Side-chain swaps in an antibody Fv against a conserved Sulfolobus acidocaldarius protein

The target was a conserved prokaryal protein from Sulfolobus acidocaldarius: MAQLEAKEIEILRLLSTLYKQLHKEATRELGNELLPLDVGILNAISKGVNSPVKLAHTFGVSKSAITYAVDRLERRGYVLRVRSERDRRAITLQITDQGKQLLKRIEELYVTLVRRKLSVLSEEELNTLLSISTKLVERNKLTPVED

The starting binder was an antibody Fv: VH: QVQLVQSGAEVKKPGASVKVSCKASGYTFTDDYISWVRQAPGQGLEWMGVINYNGATIYAQKLQGRVTMTTDTSTSTAYMELRSLRSDDTAVYYCARWEGDGLDVWGQGTTVTVSS VL: DIQMTQSPSSLSASVGDRVTITCRASEDISDFLSWYQQKPGKAPKLLIYAGSSLATGVPSRFSGSGSGTDFTLTISSLQPEDFATYYCQQAYNGYTFGQGTKLEIK

Predicted starting complex, target first:
Amino acid sequence: MAQLEAKEIEILRLLSTLYKQLHKEATRELGNELLPLDVGILNAISKGVNSPVKLAHTFGVSKSAITYAVDRLERRGYVLRVRSERDRRAITLQITDQGKQLLKRIEELYVTLVRRKLSVLSEEELNTLLSISTKLVERNKLTPVED
Amino acid sequence: QVQLVQSGAEVKKPGASVKVSCKASGYTFTDDYISWVRQAPGQGLEWMGVINYNGATIYAQKLQGRVTMTTDTSTSTAYMELRSLRSDDTAVYYCARWEGDGLDVWGQGTTVTVSS
Amino acid sequence: DIQMTQSPSSLSASVGDRVTITCRASEDISDFLSWYQQKPGKAPKLLIYAGSSLATGVPSRFSGSGSGTDFTLTISSLQPEDFATYYCQQAYNGYTFGQGTKLEIK
């Protein structure tokens, strides 16, 4: 009787489960007012991706989804809007000092949560996981992305 | 009719702090940002930071750690505090309204002199 | 922070001359640029916003052009009251000013 699921699909499912667990734990620690998209957008703004058009393209979402996320971030004081009078739809987004502090707190929290999750591994297992993960990242960036 | 009125001139010694107020009138204070700009004698304009009504800030990198900006929406007043003053902090300090496109309304300026 | 560089640092011109002042940003700021005029002892006054839009009450002899990294303020026919220092300011990321251009009337 042939297996209906390949080992690769099981690995993908397990990695997805682990990511969702980490995200759920991080969201609980930060409170439930920000969505994963909101944090991603804030981080992108901090790195210079600061127009709604560029953000919609980067995250593969509609302009209205970006607008809602930016509204949430601005209401909480994490971003400021600057708009152009010439083109009322043209805006640029700037991360606030409060937004930078939030991103730093989120990074520190994720490091803590990841360490906790990985604490079940031996040092040898952790080194093997690092080696495998590095190989996957490096080898796949050499593979052409095809339409 | 839109006005920003600043507190009066200050003379300070090195190491002290100064807090300048900026009272807004003639518009809805929560609609726009307040920016702080200083100008040392004979020098150009130096942007210090911006604040919205919620207290969210962007400070100029050079002033991080020495500057605190706050607002009081009940009095439509913005504040800028500069700590650990040095002689090269001697300047005229302006508040100005950022109306989305530019600094369209400026306060009269507050002269701060730092001397021993 | 985005750096703004103005040219020239100072210039002299006669009434009626066409005057051009340039401003260069260290990175692309789209059209998020404004121009200010400052007379001695006074607060600055907004002239141009969004790169090219004339602020309320500003004479039509003032115009702005450019986008991206290179911007120009032009005074088409210089008047005696145009003696001042001129500043550009970006608002793309932060709100930094150029170093200023002092315009002296001959």

Binder residues carry the prefix H: for the heavy chain or L: for the light chain, and residues without a prefix belong to the target. Numbering is sequential along each chain. All structures and outcomes described here are computed predictions, plausible but not verified by measurement.

The site centred on two target strands, one bearing Leu80 to Arg83 and the other Ile91 to Ile95. Thr96 led from the second into a helix carrying Asp97 and Gln98, while Asn50 and Gly77 lay in flanking loops. In the starting design, CDR-H2 covered Gly77, Leu80 and the stretch from Gln94 to Gln98. CDR-L1 and CDR-L3 lay across the strands, and CDR-H3 reached Val82 and Glu85.

1. The H:p.Ile58Val mutant was expected to bind less tightly than the starting design. In CDR-H2, H:Ile58 had rested against Leu80, Gln94, Ile95 and Thr96. Valine, one carbon smaller, kept only Leu80 and Thr96. Elsewhere, H:Tyr59 gained packing against Asp97, and L:Asp31 lost a hydrogen bond to Ser84. The extra reach of isoleucine probably helped it bridge the two strands, and it was retained.

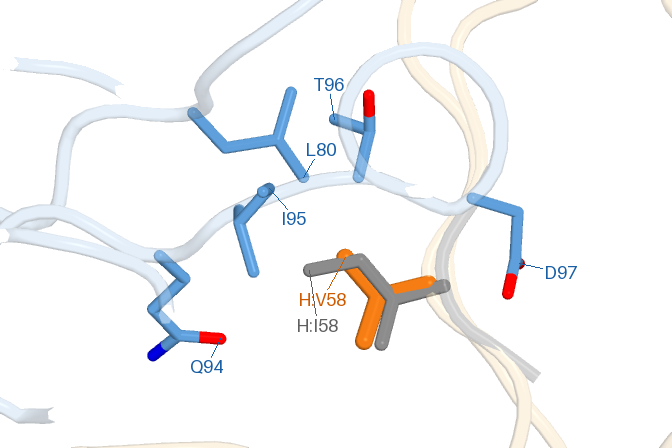
The H:p.Ile58Val swap, with the old side chain in gray, the new one in orange, and target residues Leu80 and Gln94 to Asp97 in blue. In every panel, a dashed line is a polar contact in that particular model; the text counts only contacts that most of the models share.

2. With H:p.Gly100Leu, predicted binding dropped. This CDR-H3 glycine had only grazed Val82 and Arg83. The mutant could not be placed reliably on the target, so its contacts were unknown. The loop may have lacked room for leucine, or needed a backbone shape that glycine adopts more easily. Glycine stayed.

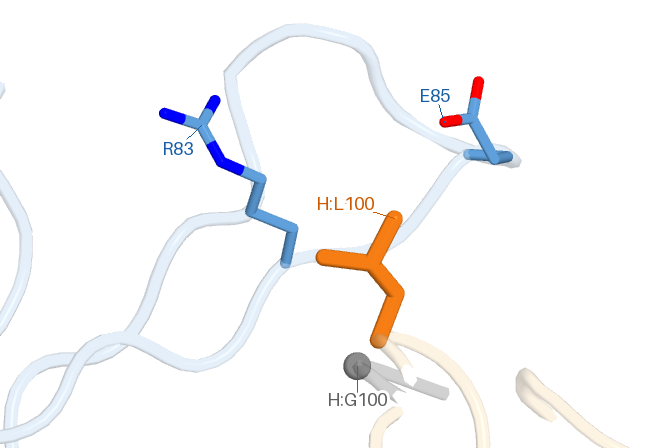
The H:p.Gly100Leu swap, shown with Arg83 and Glu85.

3. Introducing H:p.Glu99Asp gave an improvement in modelled binding. The CDR-H3 glutamate had made no lasting contact, whereas aspartate, with the same charge on a shorter side chain, brushed Ser84 and Arg86. Meanwhile, L:Asp31 and L:Phe32 lost contacts with Ser84, and the L:Tyr92 backbone lost a hydrogen bond to Thr92. Bringing a carboxylate near Arg86 may have helped, but such faint contacts did not fully explain the gain. This mutant became the best design so far.

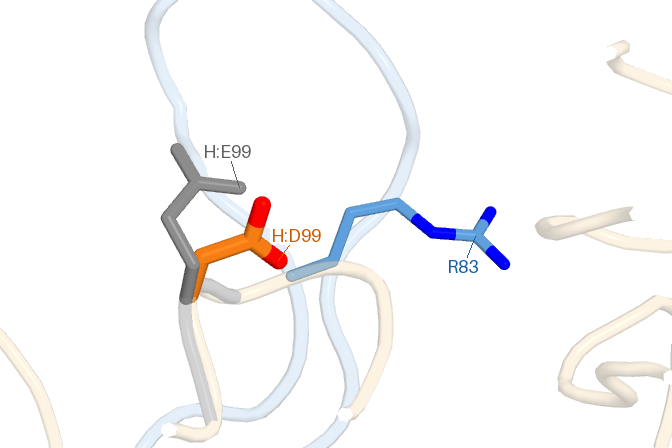
The H:p.Glu99Asp swap, shown with Arg83.

4. The L:p.Asn93His mutant was predicted to be a far weaker binder than the best design so far. At this CDR-L3 position, both residues made only glancing contact with Gln94. The one loss lay in the other chain, a hydrogen bond between the backbones of H:Gly100 and Arg83. The bulkier ring may have disturbed how the loops sat, although the local contacts did not account for so large a decline. Asparagine was kept.

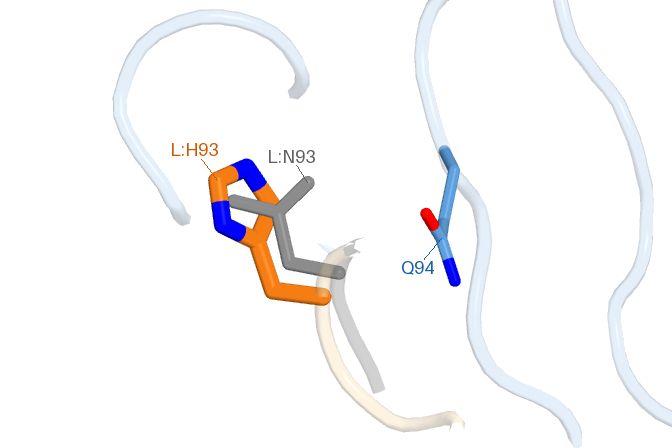
The L:p.Asn93His swap, shown with Gln94.

5. The L:p.Tyr95Trp mutant showed better computed binding. In the best design so far, this CDR-L3 tyrosine had leaned on Gln94 alone, while tryptophan lay against both Gln94 and Val82. Its larger ring system probably covered the two strands more fully, burying the nonpolar valine without leaving the glutamine. The swap was carried forward alongside H:p.Glu99Asp.

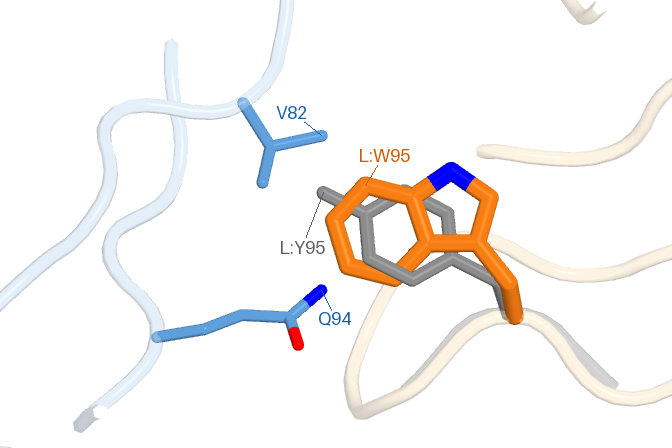
The L:p.Tyr95Trp swap, shown with Val82 and Gln94.

6. The H:p.Asp32Ser mutant was expected to bind about as well as the best design so far. Neither residue at this CDR-H1 position engaged the target consistently, which probably explained why removing the charge mattered little. The salt bridge that H:Asp99 had by then formed with Arg86 disappeared, as did a backbone hydrogen bond between H:Gly100 and Ser84, suggesting that neither contributed much. The swap was not adopted.

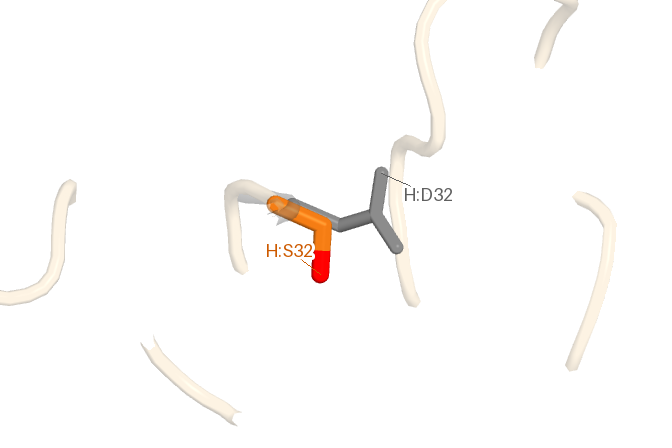
The H:p.Asp32Ser swap, with no target residue near enough to be drawn.

7. With L:p.Ser53Asp and L:p.Gly94Asn together, predicted binding fell steeply. In CDR-L2, aspartate turned a marginal contact with Arg89 into a salt bridge. In CDR-L3, asparagine preserved the backbone hydrogen bond that glycine had made to Gln94. Contacts also shifted in the heavy chain: H:Tyr33 gained a hydrogen bond to Glu74, H:Asp101 exchanged its salt bridge with Arg86 for one with Arg83, and the links from H:Asp99 to Arg86 and H:Gly100 to Ser84 were lost. Replacing glycine may have strained CDR-L3, but neither swap was tested alone. Both were discarded despite the new salt bridges.

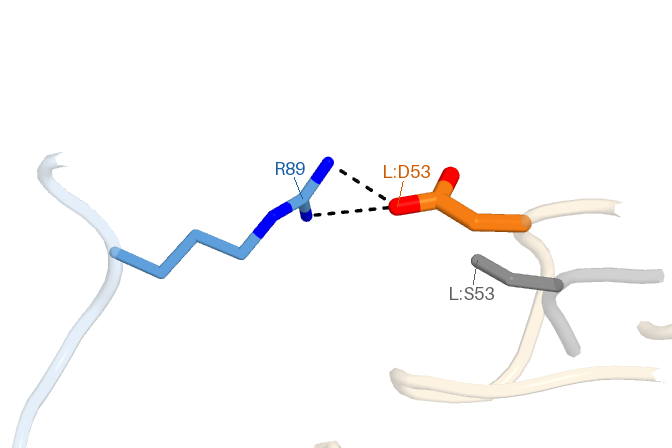
The L:p.Ser53Asp swap, shown with Arg89.

8. Introducing L:p.Tyr92Leu brought a decline in modelled binding. This CDR-L3 tyrosine had both lain against Asn50 and hydrogen-bonded to it. Leucine kept the backbone hydrogen bond to Gln94 but left Asn50 and settled against Thr92. Its side chain cannot form hydrogen bonds, so the missing polar link to Asn50 was a likely cause. Tyrosine remained.

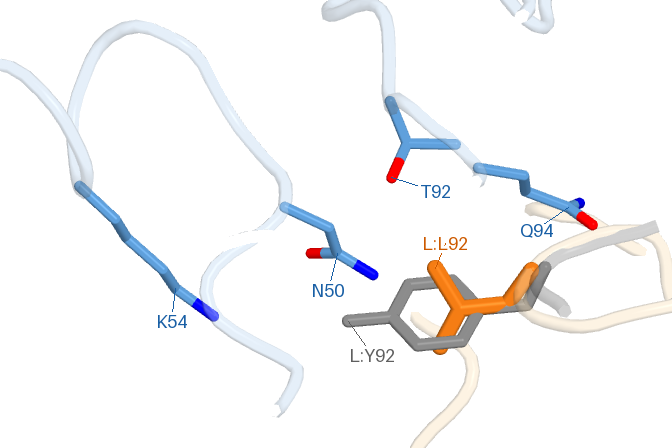
The L:p.Tyr92Leu swap, shown with Asn50, Lys54, Thr92 and Gln94.

9. The mutant combining H:p.Thr57His and H:p.Trp98Ile was predicted to be a stronger binder than the best design so far. In CDR-H2, histidine preserved threonine's backbone hydrogen bonds to Asp97 and Gln98 and its side-chain bond to Asp97. It gave up the side-chain bond to Gln98 but laid its ring against both residues, and the H:Gly55 backbone gained a hydrogen bond to Gln98. In CDR-H3, tryptophan had touched Val82, whereas isoleucine found no stable partner. Contacts from H:Ala56 to Thr96, H:Gly100 to Ser84 and H:Asp101 to Arg86 also vanished. A closer fit against the helix may have outweighed these losses, although the credit could not be assigned to either swap. Both were carried forward.

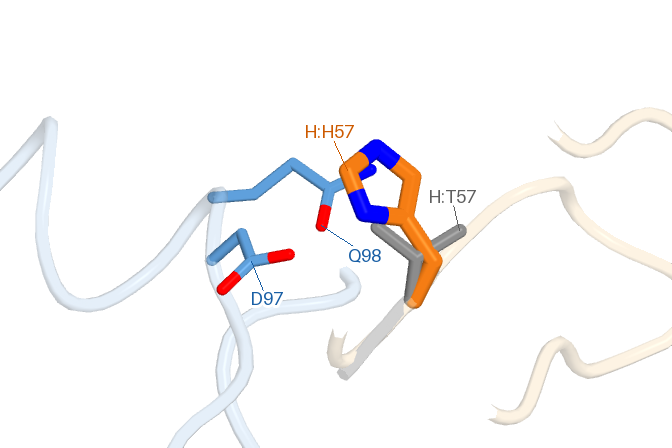
The H:p.Thr57His swap, shown with Asp97 and Gln98.

10. The H:p.Ala56Leu mutant showed much poorer computed binding. The methyl group of this CDR-H2 alanine had sat against Gly77, where the lack of a side chain allows a close approach to the target backbone. No dependable arrangement of the complex emerged with leucine, so crowding was a reasonable but unconfirmed explanation. Alanine was retained.

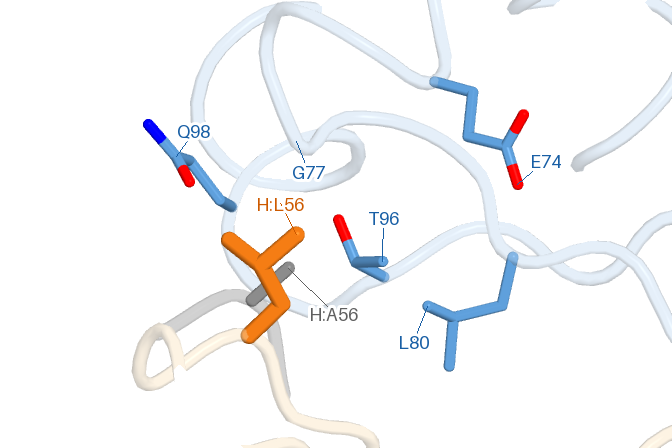
The H:p.Ala56Leu swap, shown with Glu74, Gly77, Leu80, Thr96 and Gln98.

11. The H:p.Asp99Arg mutant was expected to bind about as tightly as the best design so far. By this stage the aspartate had no persistent target contact. Arginine merely skimmed Glu85, and L:Ser52 gained a hydrogen bond to Arg86. Tolerance of a charge reversal suggested that, whatever had favored aspartate over glutamate earlier, this design did not need a negative charge here. Aspartate stayed.

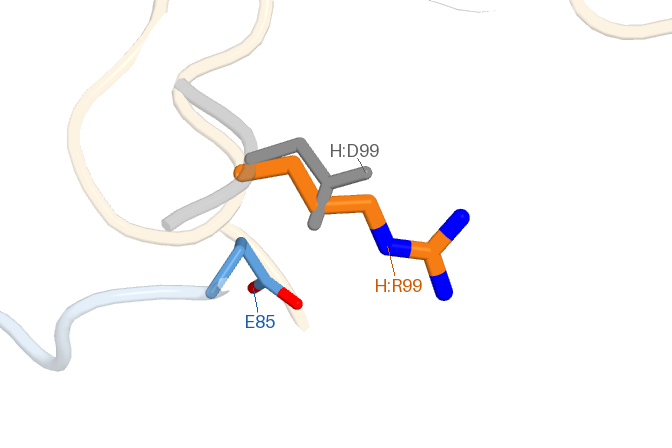
The H:p.Asp99Arg swap, shown with Glu85.

12. With H:p.Tyr59Lys, predicted binding stayed about level. This CDR-H2 residue hydrogen-bonded to Asp97 through its backbone, and lysine did the same. Because the bond used no side-chain atoms of the binder, an aromatic ring could apparently give way to a flexible, charged chain. Lysine formed no salt bridge with Asp97 and was not carried forward.

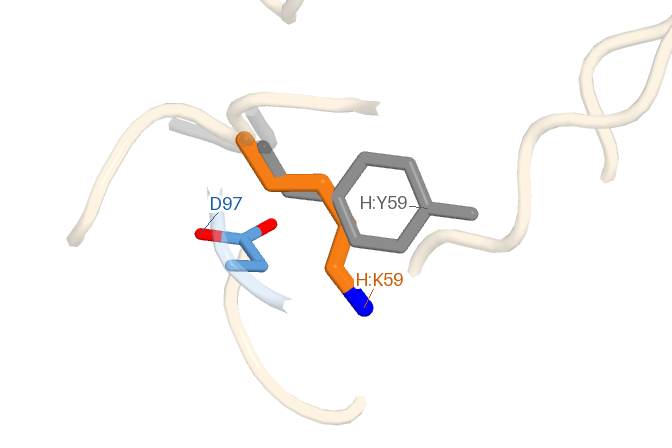
The H:p.Tyr59Lys swap, shown with Asp97.

13. Introducing H:p.Tyr59Leu produced no appreciable shift in modelled binding. The backbone hydrogen bond to Asp97 survived again, although H:Asn52 drew away from Leu80 and the framework residue H:Gln64 lost its hydrogen bond to Asp97. Aromatic, charged and aliphatic side chains had now fared alike, supporting the inference that this position worked through its backbone. Tyrosine was left in place.

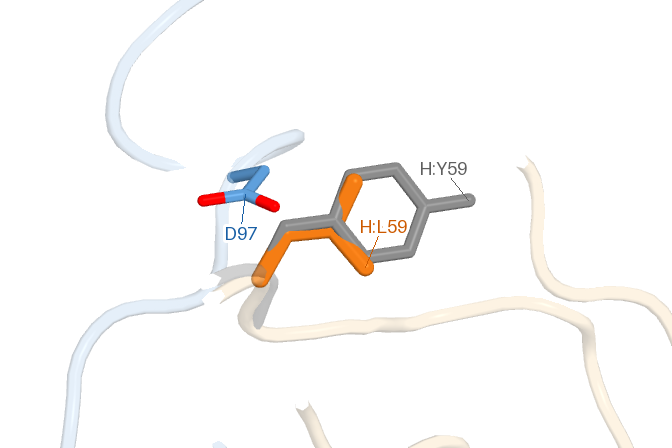
The H:p.Tyr59Leu swap, shown with Asp97.

14. The mutant combining H:p.Ala56Val and L:p.Asn93Gln was predicted to be a far weaker binder than the best design so far. Valine added Leu80 and Thr96 to alanine's contact with Gly77, but H:Asn52 parted from Leu80, and H:Ile58 from Gln94 and Ile95. Glutamine, like asparagine, only brushed Gln94, and it also grazed Ser46. The branched valine may have displaced its CDR-H2 neighbours. However, enlarging either position had already fared badly, so either swap could have been responsible. Neither was kept.

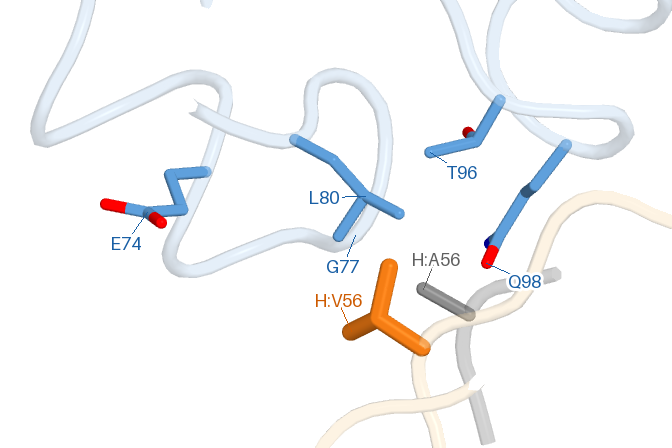
The H:p.Ala56Val swap, shown with Glu74, Gly77, Leu80, Thr96 and Gln98.

15. The L:p.Tyr92Asp mutant showed essentially unchanged computed binding. Aspartate lost tyrosine's packing against Asn50 and Thr92 and its backbone bond to Gln94, but it kept a hydrogen bond to Asn50 and added one to Thr92. L:Ser52 also gained a hydrogen bond to Arg86. Set beside the leucine mutant, this suggested that a polar partner for Asn50 mattered more than an aromatic ring. The swap was not adopted.

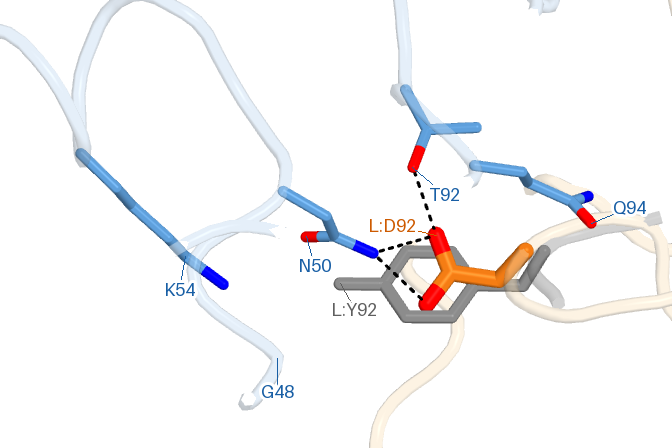
The L:p.Tyr92Asp swap, shown with Gly48, Asn50, Lys54, Thr92 and Gln94.

The best design overall was mutant 9, carrying H:p.Thr57His, H:p.Trp98Ile, H:p.Glu99Asp and L:p.Tyr95Trp. It was predicted to bind far better than the starting design, and its interface was modelled with confidence.

Its sequence was: VH: QVQLVQSGAEVKKPGASVKVSCKASGYTFTDDYISWVRQAPGQGLEWMGVINYNGAHIYAQKLQGRVTMTTDTSTSTAYMELRSLRSDDTAVYYCARIDGDGLDVWGQGTTVTVSS VL: DIQMTQSPSSLSASVGDRVTITCRASEDISDFLSWYQQKPGKAPKLLIYAGSSLATGVPSRFSGSGSGTDFTLTISSLQPEDFATYYCQQAYNGWTFGQGTKLEIK

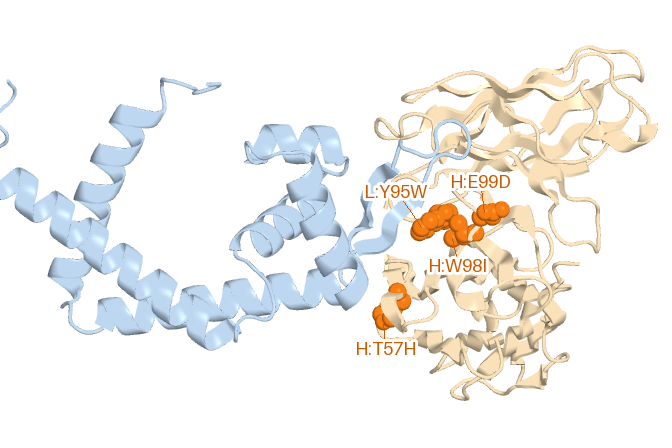
The whole final complex, with the target in pale blue, the binder in pale orange, and side chains that differ from the start as orange spheres.

Against this target, the predictions favored an interface carried mainly by CDR-H2 and CDR-L3, with large nonpolar side chains covering the strands. Isoleucine was preferred to valine at H:58, over Leu80 and Gln94 to Thr96, and tryptophan to tyrosine at L:95, over Val82 and Gln94. H:Tyr33 and L:Phe32 added aromatic contacts but were never varied. At the edges, the predictions favored a side chain at L:92 that could hydrogen-bond to Asn50, and histidine at H:57 against Asp97 and Gln98, though this was tested only together with H:Ile98.

Positions H:32 and H:59 tolerated the swaps tried, and H:99 accepted arginine in place of aspartate. The predictions argued against enlarging H:Ala56, H:Gly100 or L:Asn93, and against combining L:Asp53 with L:Asn94. Compact residues were favored at these positions even where they made little contact with the target.